Q: A glutamate sits on a loop beside a hydrophobic patch of our target, a DUF222 domain-containing protein from Mycobacteriaceae. How does this 71-residue minibinder meet it?

Target: MSSTATPLATQASPAERRDALFDELAELTGQRNAIDGRIVDIIAEIDGDHLWGATGCRSISALVAWKTGVAPRNADTVVAVAHRVDEFPRCMAGLREGRLSLDQVGVIAERAADGSDDHYADLAAVATVTQLRTAVKLEPRPDPTLKPEPPPAFVKTDIPGEDHVTWKI

Starting binder: SRHMNERELKALARFLASFFVYFNDRAGGKLTARQVSEIMDLFRDFAEYEAGSQADEVMRFTRKFIREALQ

In silico complex, binder last:
């Protein structure tokens, strides 16, 4: 029976409740990520312009832990990202706009090579922190010998851009 | 898990292939057999996470696209 069998439907189904909670979780997570992006930018300015010397803190990481109340490991993550913000503009855009988490960008900032922003920003959009950490660990470190002029890694890629990854989460 | 159509499977595979080519470039074209094995294990883990039971198909496309990109 079609529409007449609609339950007295003031009750959301378990699937409807799950979907609503996932929507709210995504919204709140995006907001938290954007706030973390602004915190990273603030710390980058404070540390880059030496604005914390009169605070009595032993390190910028200690300042972060003190001012934001996070555990030391989390403070180290903020600092690692803050020190490399200019190297990873797409990753930072993802963080500031709420699409990437501080932990994802932190894994990248801890080990990724110069010039890797496009590749890891794309991977981070669809990878767990654990997968990202493995990828960064597997990244080869080239020998410092002379190389041919541009490595022709891709003249053109057909991988959908960040705005084209529609099969995801 | 969600079943993906062929276009979506190929898009995922092209993404993985592009990341392989990036690693190959960083290695100067000299990835060892061990490095290749570890990279492909990561890609399989990712394919299983994204495509579930269709991961074997994603990996077949990924290997094909890697070969095409490196010839």
């Amino acid at each position: 029976m079609s529409s007449t069998a609609t339950p007295l439907a003031t009750q959301a189904s378990p699937a409807e409740r799950r979907d609503a909670l996932f929507d709210e979780l995504a919204e709140l997570t995006g907001q938290r990520n954007a706030i973390d992006g602004r915190i990273v930018d603030i710390i980058a300015e404070i540390d880059g312009d030496h604005l914390w010397g009169a605070t009595g803190c032993r390190s910028i990481s200690a300042l972060v832990a003190w001012k934001t109340g996070v555990a030391p490991r989390n403070a180290d993550t903020v600092v690692a990202v803050a020190h490399r913000v200019d190297e990873f503009p797409r990753c930072m855009a993802g963080l500031r706009e709420g699409r990437l988490s501080l932990d994802q960008v932190g894994v990248i900032a801890e080990r990724a090579a110069d010039g890797s922003d496009d590749h890891y920003a794309d991977l981070a959009a669809v990878a767990t922190v654990t997968q990202l950490r493995t990828a960064v660990k597997l990244e080869p470190r080239p020998d410092p010998t002379l190389k041919p002029e541009p490595p022709p890694a891709f003249v053109k890629t057909d991988i959908p851009g960040e705005d084209h990854v529609t099969w995801k989460i | 898990s969600r079943h993906m159509n062929e276009r979506e499977l190929k898009a995922l595979a092209r993404f993985l292939a592009s990341f392989f080519v990036y690693f190959n470039d960083r290695a100067g074209g000299k990835l060892t057999a061990r490095q290749v094995s570890e990279i492909m294990d990561l890609f399989r883990d990712f394919a299983e996470y994204e495509a579930g039971s269709q991961a074997d198909e994603v990996m077949r496309f990924t290997r094909k696209f890697i070969r095409e990109a490196l010839q």

A: That glutamate, Glu139, forms a salt bridge with binder Arg26 and a hydrogen bond with binder Tyr22. The binder's first two helices cover the patch, including target Leu123, Ala135 and Leu138. All structures and binding effects here are model predictions, not experimental findings.

Q: What does Y22H do in helix 1?

A: It scores below the start. Tyr22 touches target Ser116, His119 and Glu139. In a shifted pose, histidine keeps the first two but loses Glu139, probably because it is shorter.

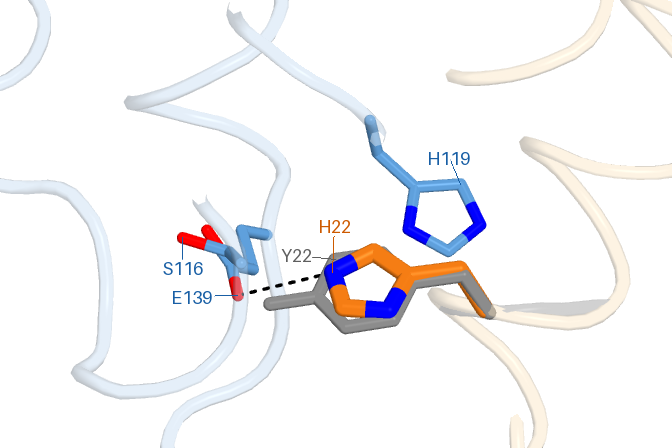
Y22H near target Ser116, His119 and Glu139, with the old side chain gray, the new one orange and target residues blue. Only one of the repeated predictions is pictured each time, with dashes for its possible hydrogen bonds; only those that persist from model to model count as bonds in the text.

Q: And Y22Q?

A: This is expected to reduce affinity sharply. Glutamine hydrogen-bonds to target His119 but gives up both Ser116 and Glu139. Together, the two steps suggest that a large ring suits this spot, and Tyr22 stays.

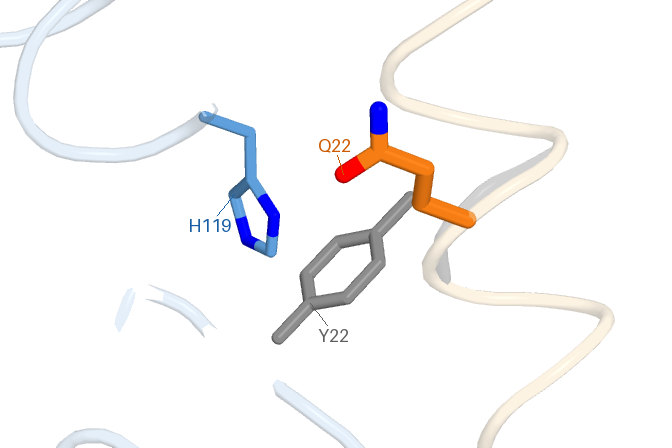
Y22Q beside target His119.

Q: What about F23L, next door?

A: It scores far below the start. Phe23 lies against target Ala135, Leu138, Glu139 and Pro140. The variant cannot be placed reliably, so it is only an inference that leucine underfills this space.

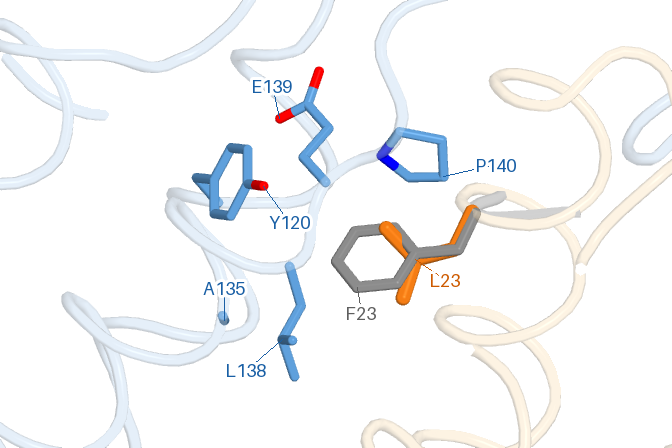
F23L laid onto the earlier pose, by target Ala135, Leu138, Glu139 and Pro140.

Q: How does Q35M fare in helix 2?

A: Predicted affinity falls relative to the start. Methionine rests on target Pro140, which glutamine only grazes, and the pose moves. The added contact does not explain the loss.

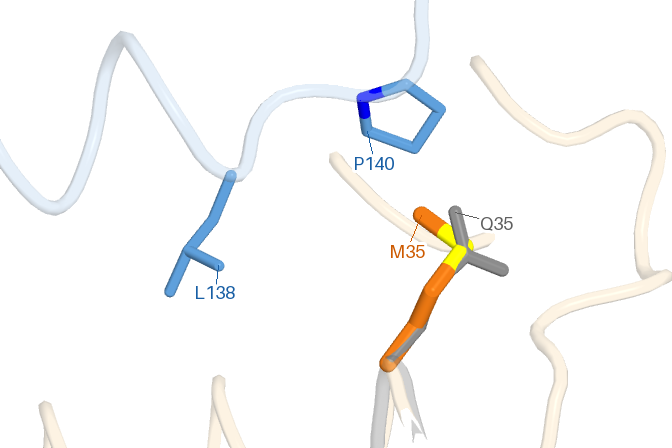
Q35M near target Leu138 and Pro140.

Q: And A27F, in helix 1?

A: That step scores far below the start. Ala27 touches target Pro140, and phenylalanine also reaches Leu138. However, binder Phe23 loses target Glu139 and Pro140, and binder Leu42 loses Leu138. The ring seems to pry its neighbors away.

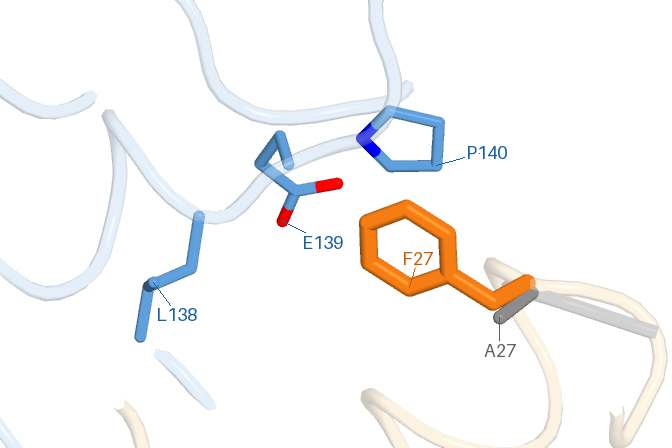
A27F with target Leu138, Glu139 and Pro140.

Q: What happens with D45E in helix 2?

A: It is expected to reduce affinity, so the start remains the running best. Asp45 hydrogen-bonds to target Gln131, whereas glutamate hardly meets it. The charge is unchanged, so the extra length probably misplaces the carboxylate.

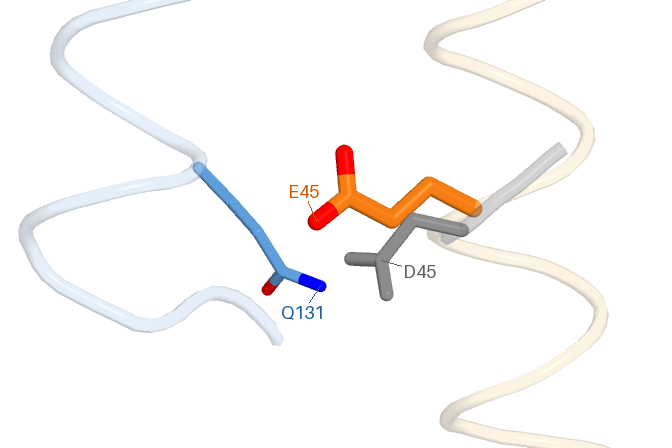
D45E beside target Gln131.

Q: What about F15V in helix 1?

A: It scores above the start and becomes the running best. Phe15 touches target Asp122 and Leu123, and valine keeps only Leu123. As the pose shifts, though, binder Leu12 gains target Val126 and binder Phe19 gains target Ala135. The smaller side chain may let the helix settle more snugly.

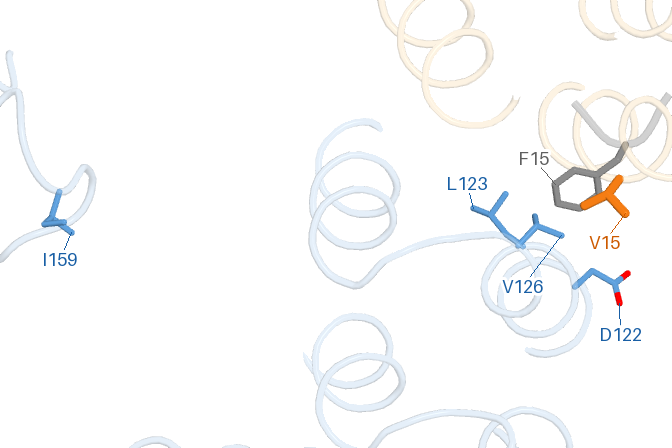
F15V with target Asp122, Leu123, Val126 and Ile159.

Q: With Val15 carried forward, what does S18R do?

A: It scores about level with the running best and is not kept. Neither serine nor arginine makes a lasting target contact from this helix 1 position.

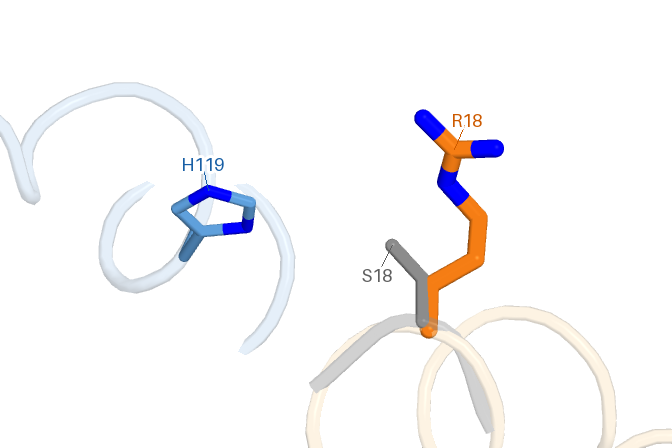
S18R with target His119.

Q: And F46Q, in helix 2?

A: This mutation is expected to enhance affinity, and it joins F15V in the running best. Phe46 lies against target Leu123, Ala127 and Gln131. In an adjusted pose, glutamine keeps Gln131 and hydrogen-bonds to the backbone of target Val126. Pairing a polar backbone group plausibly outweighs the lost hydrophobic contact.

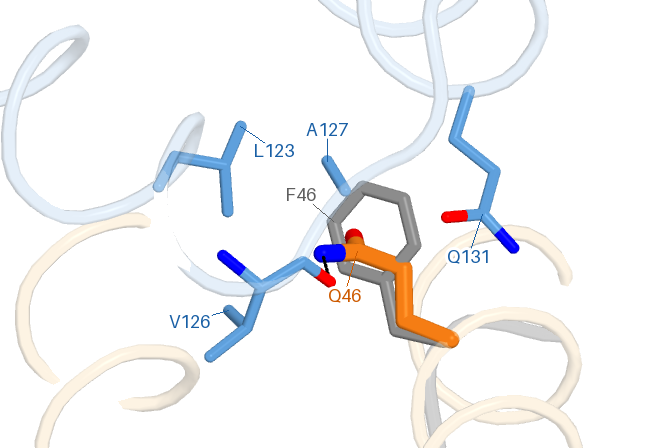
F46Q among target Leu123, Val126, Ala127 and Gln131.

Q: How does F19E compare with that double mutant?

A: It scores far below it. From helix 1, Phe19 spans target His119, Tyr120, Leu123 and Ala135. Glutamate hydrogen-bonds to His119 and keeps Leu123 but loses the others. Binder Phe23 picks up Ala135, while binder Val15 loses target Asp122, which it touches in the running best. Putting a charge on this largely hydrophobic surface is probably costly.

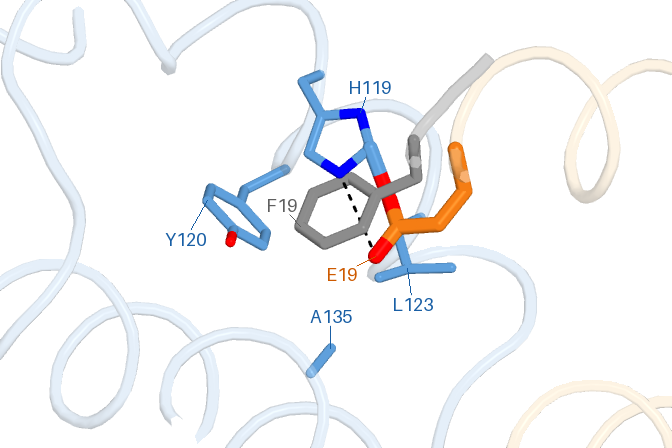
F19E with target His119, Tyr120, Leu123 and Ala135.

Q: What does L42F do in helix 2?

A: It is expected to reduce affinity. Leu42 contacts target Gln131, Thr134, Ala135 and Leu138, and phenylalanine adds Leu123. Contacts with Gln131 then rearrange: binder Asp45 loses its hydrogen bonds, binder Gln46 trades packing for a hydrogen bond, and binder Tyr49 moves into contact. The bulk may disrupt more than it adds, and leucine stays.

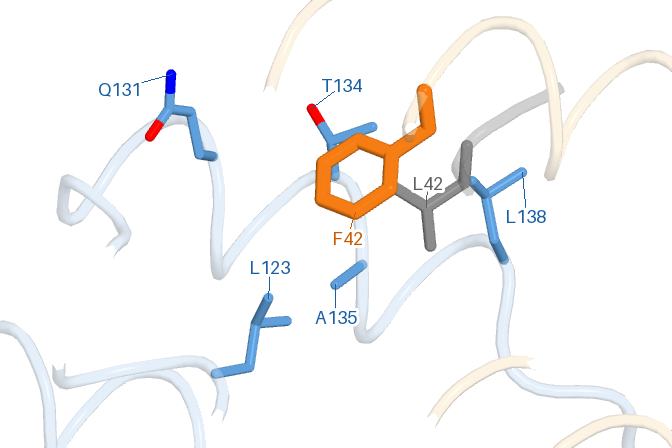
L42F among target Leu123, Gln131, Thr134, Ala135 and Leu138.

Q: And R67K, in helix 3?

A: Predicted affinity is about unchanged, so Arg67 remains. Arginine touches target Ile159 and lysine has no steady partner, which suggests that this contact contributes little.

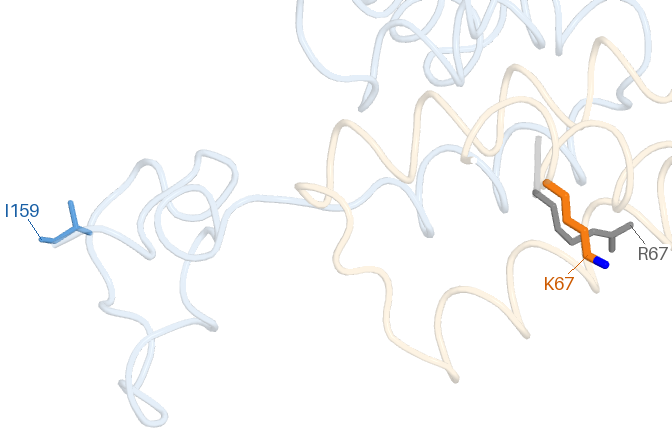
R67K near target Ile159.

Q: What about R60T, in the same helix?

A: The step scores on a par with the running best and is set aside. Neither side chain engages the target consistently.

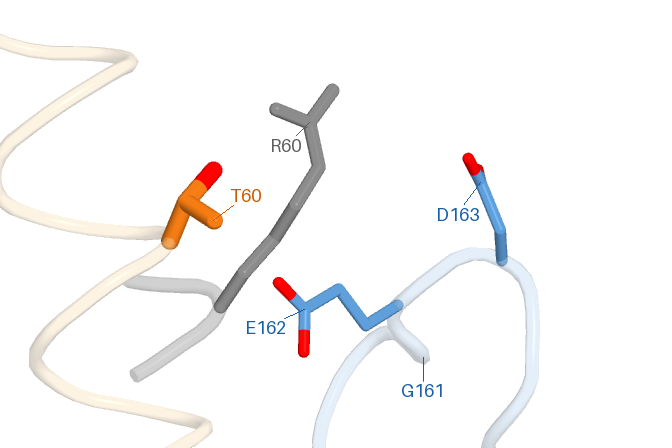
R60T with target Gly161, Glu162 and Asp163.

Q: How does M40Y fare in helix 2?

A: It scores about the same, leaving Met40 in place. Methionine touches target Ile169, while tyrosine meets target Trp167, as binder Phe43 and Met59 now also do. Those extra contacts bring no evident benefit.

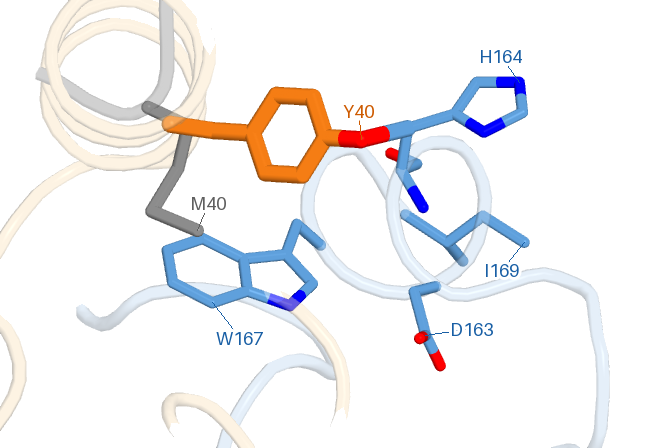
M40Y with target Asp163, His164, Trp167 and Ile169.

Q: And E38D, also in helix 2?

A: Little change in affinity is expected, and Glu38 stays. Both acids rest against target Leu138. Binder Tyr22 slips off target Glu139 without apparent cost, so that contact alone may not explain the preference for tyrosine.

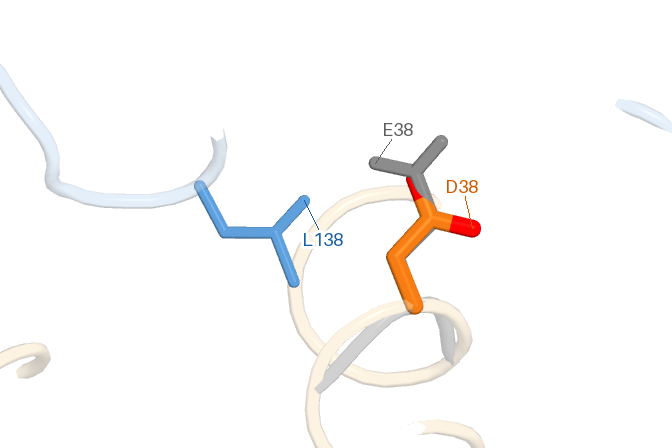
E38D beside target Leu138.

Q: What does F20N do in helix 1?

A: It scores roughly even with the running best and is not carried forward. Phe20 has no stable target contact, and asparagine merely brushes target Trp167.

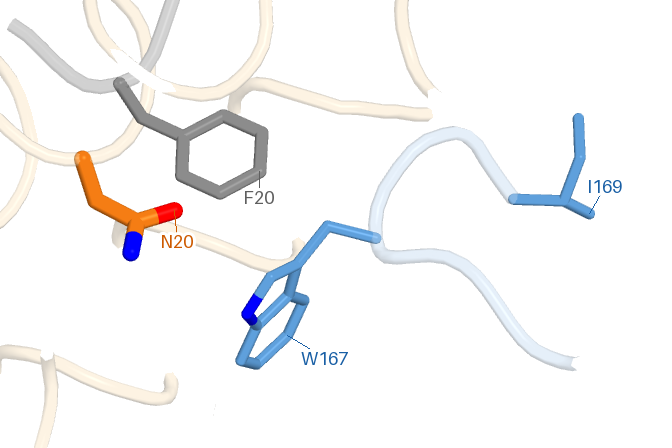
F20N with target Trp167 and Ile169.

Q: Which design is best overall?

A: F15V+F46Q, which scores far above the start and has a confidently predicted interface.

Its sequence: SRHMNERELKALARVLASFFVYFNDRAGGKLTARQVSEIMDLFRDQAEYEAGSQADEVMRFTRKFIREALQ

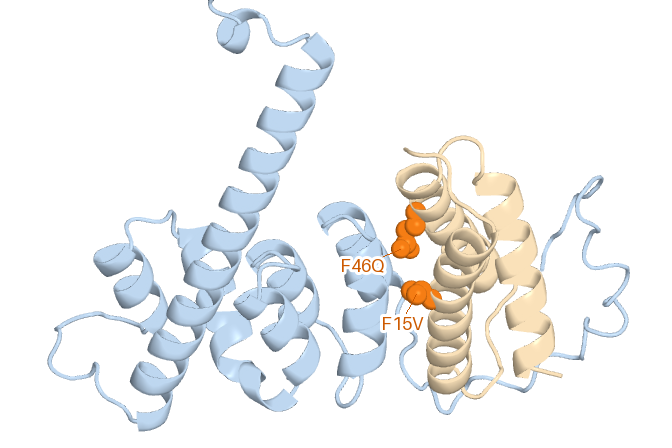
The final complex, with the target pale blue, the binder pale orange and the F15V+F46Q side chains as orange spheres.

Q: So what does this target want from a binder?

A: The predictions favor an aromatic core on helix 1. Binder Phe19 covers target His119, Tyr120, Leu123 and Ala135, binder Tyr22 reaches from target Ser116 to Glu139, and binder Phe23 lies along target Leu138 to Pro140. Binder Arg26 keeps its salt bridge to Glu139, though no step tests it.

On helix 2, they favor leucine at 42 and well-placed polar groups, with Asp45 bonding to target Gln131 and Gln46 to the backbone of target Val126. Beside the core, they prefer compact Val15 and Ala27 to phenylalanine.

They disfavor smaller or charged replacements for the core rings, extra bulk at binder positions 27 and 42, a longer acid at 45 and methionine at 35. The mutations tried at 18, 20, 38, 40, 60 and 67 make little predicted difference.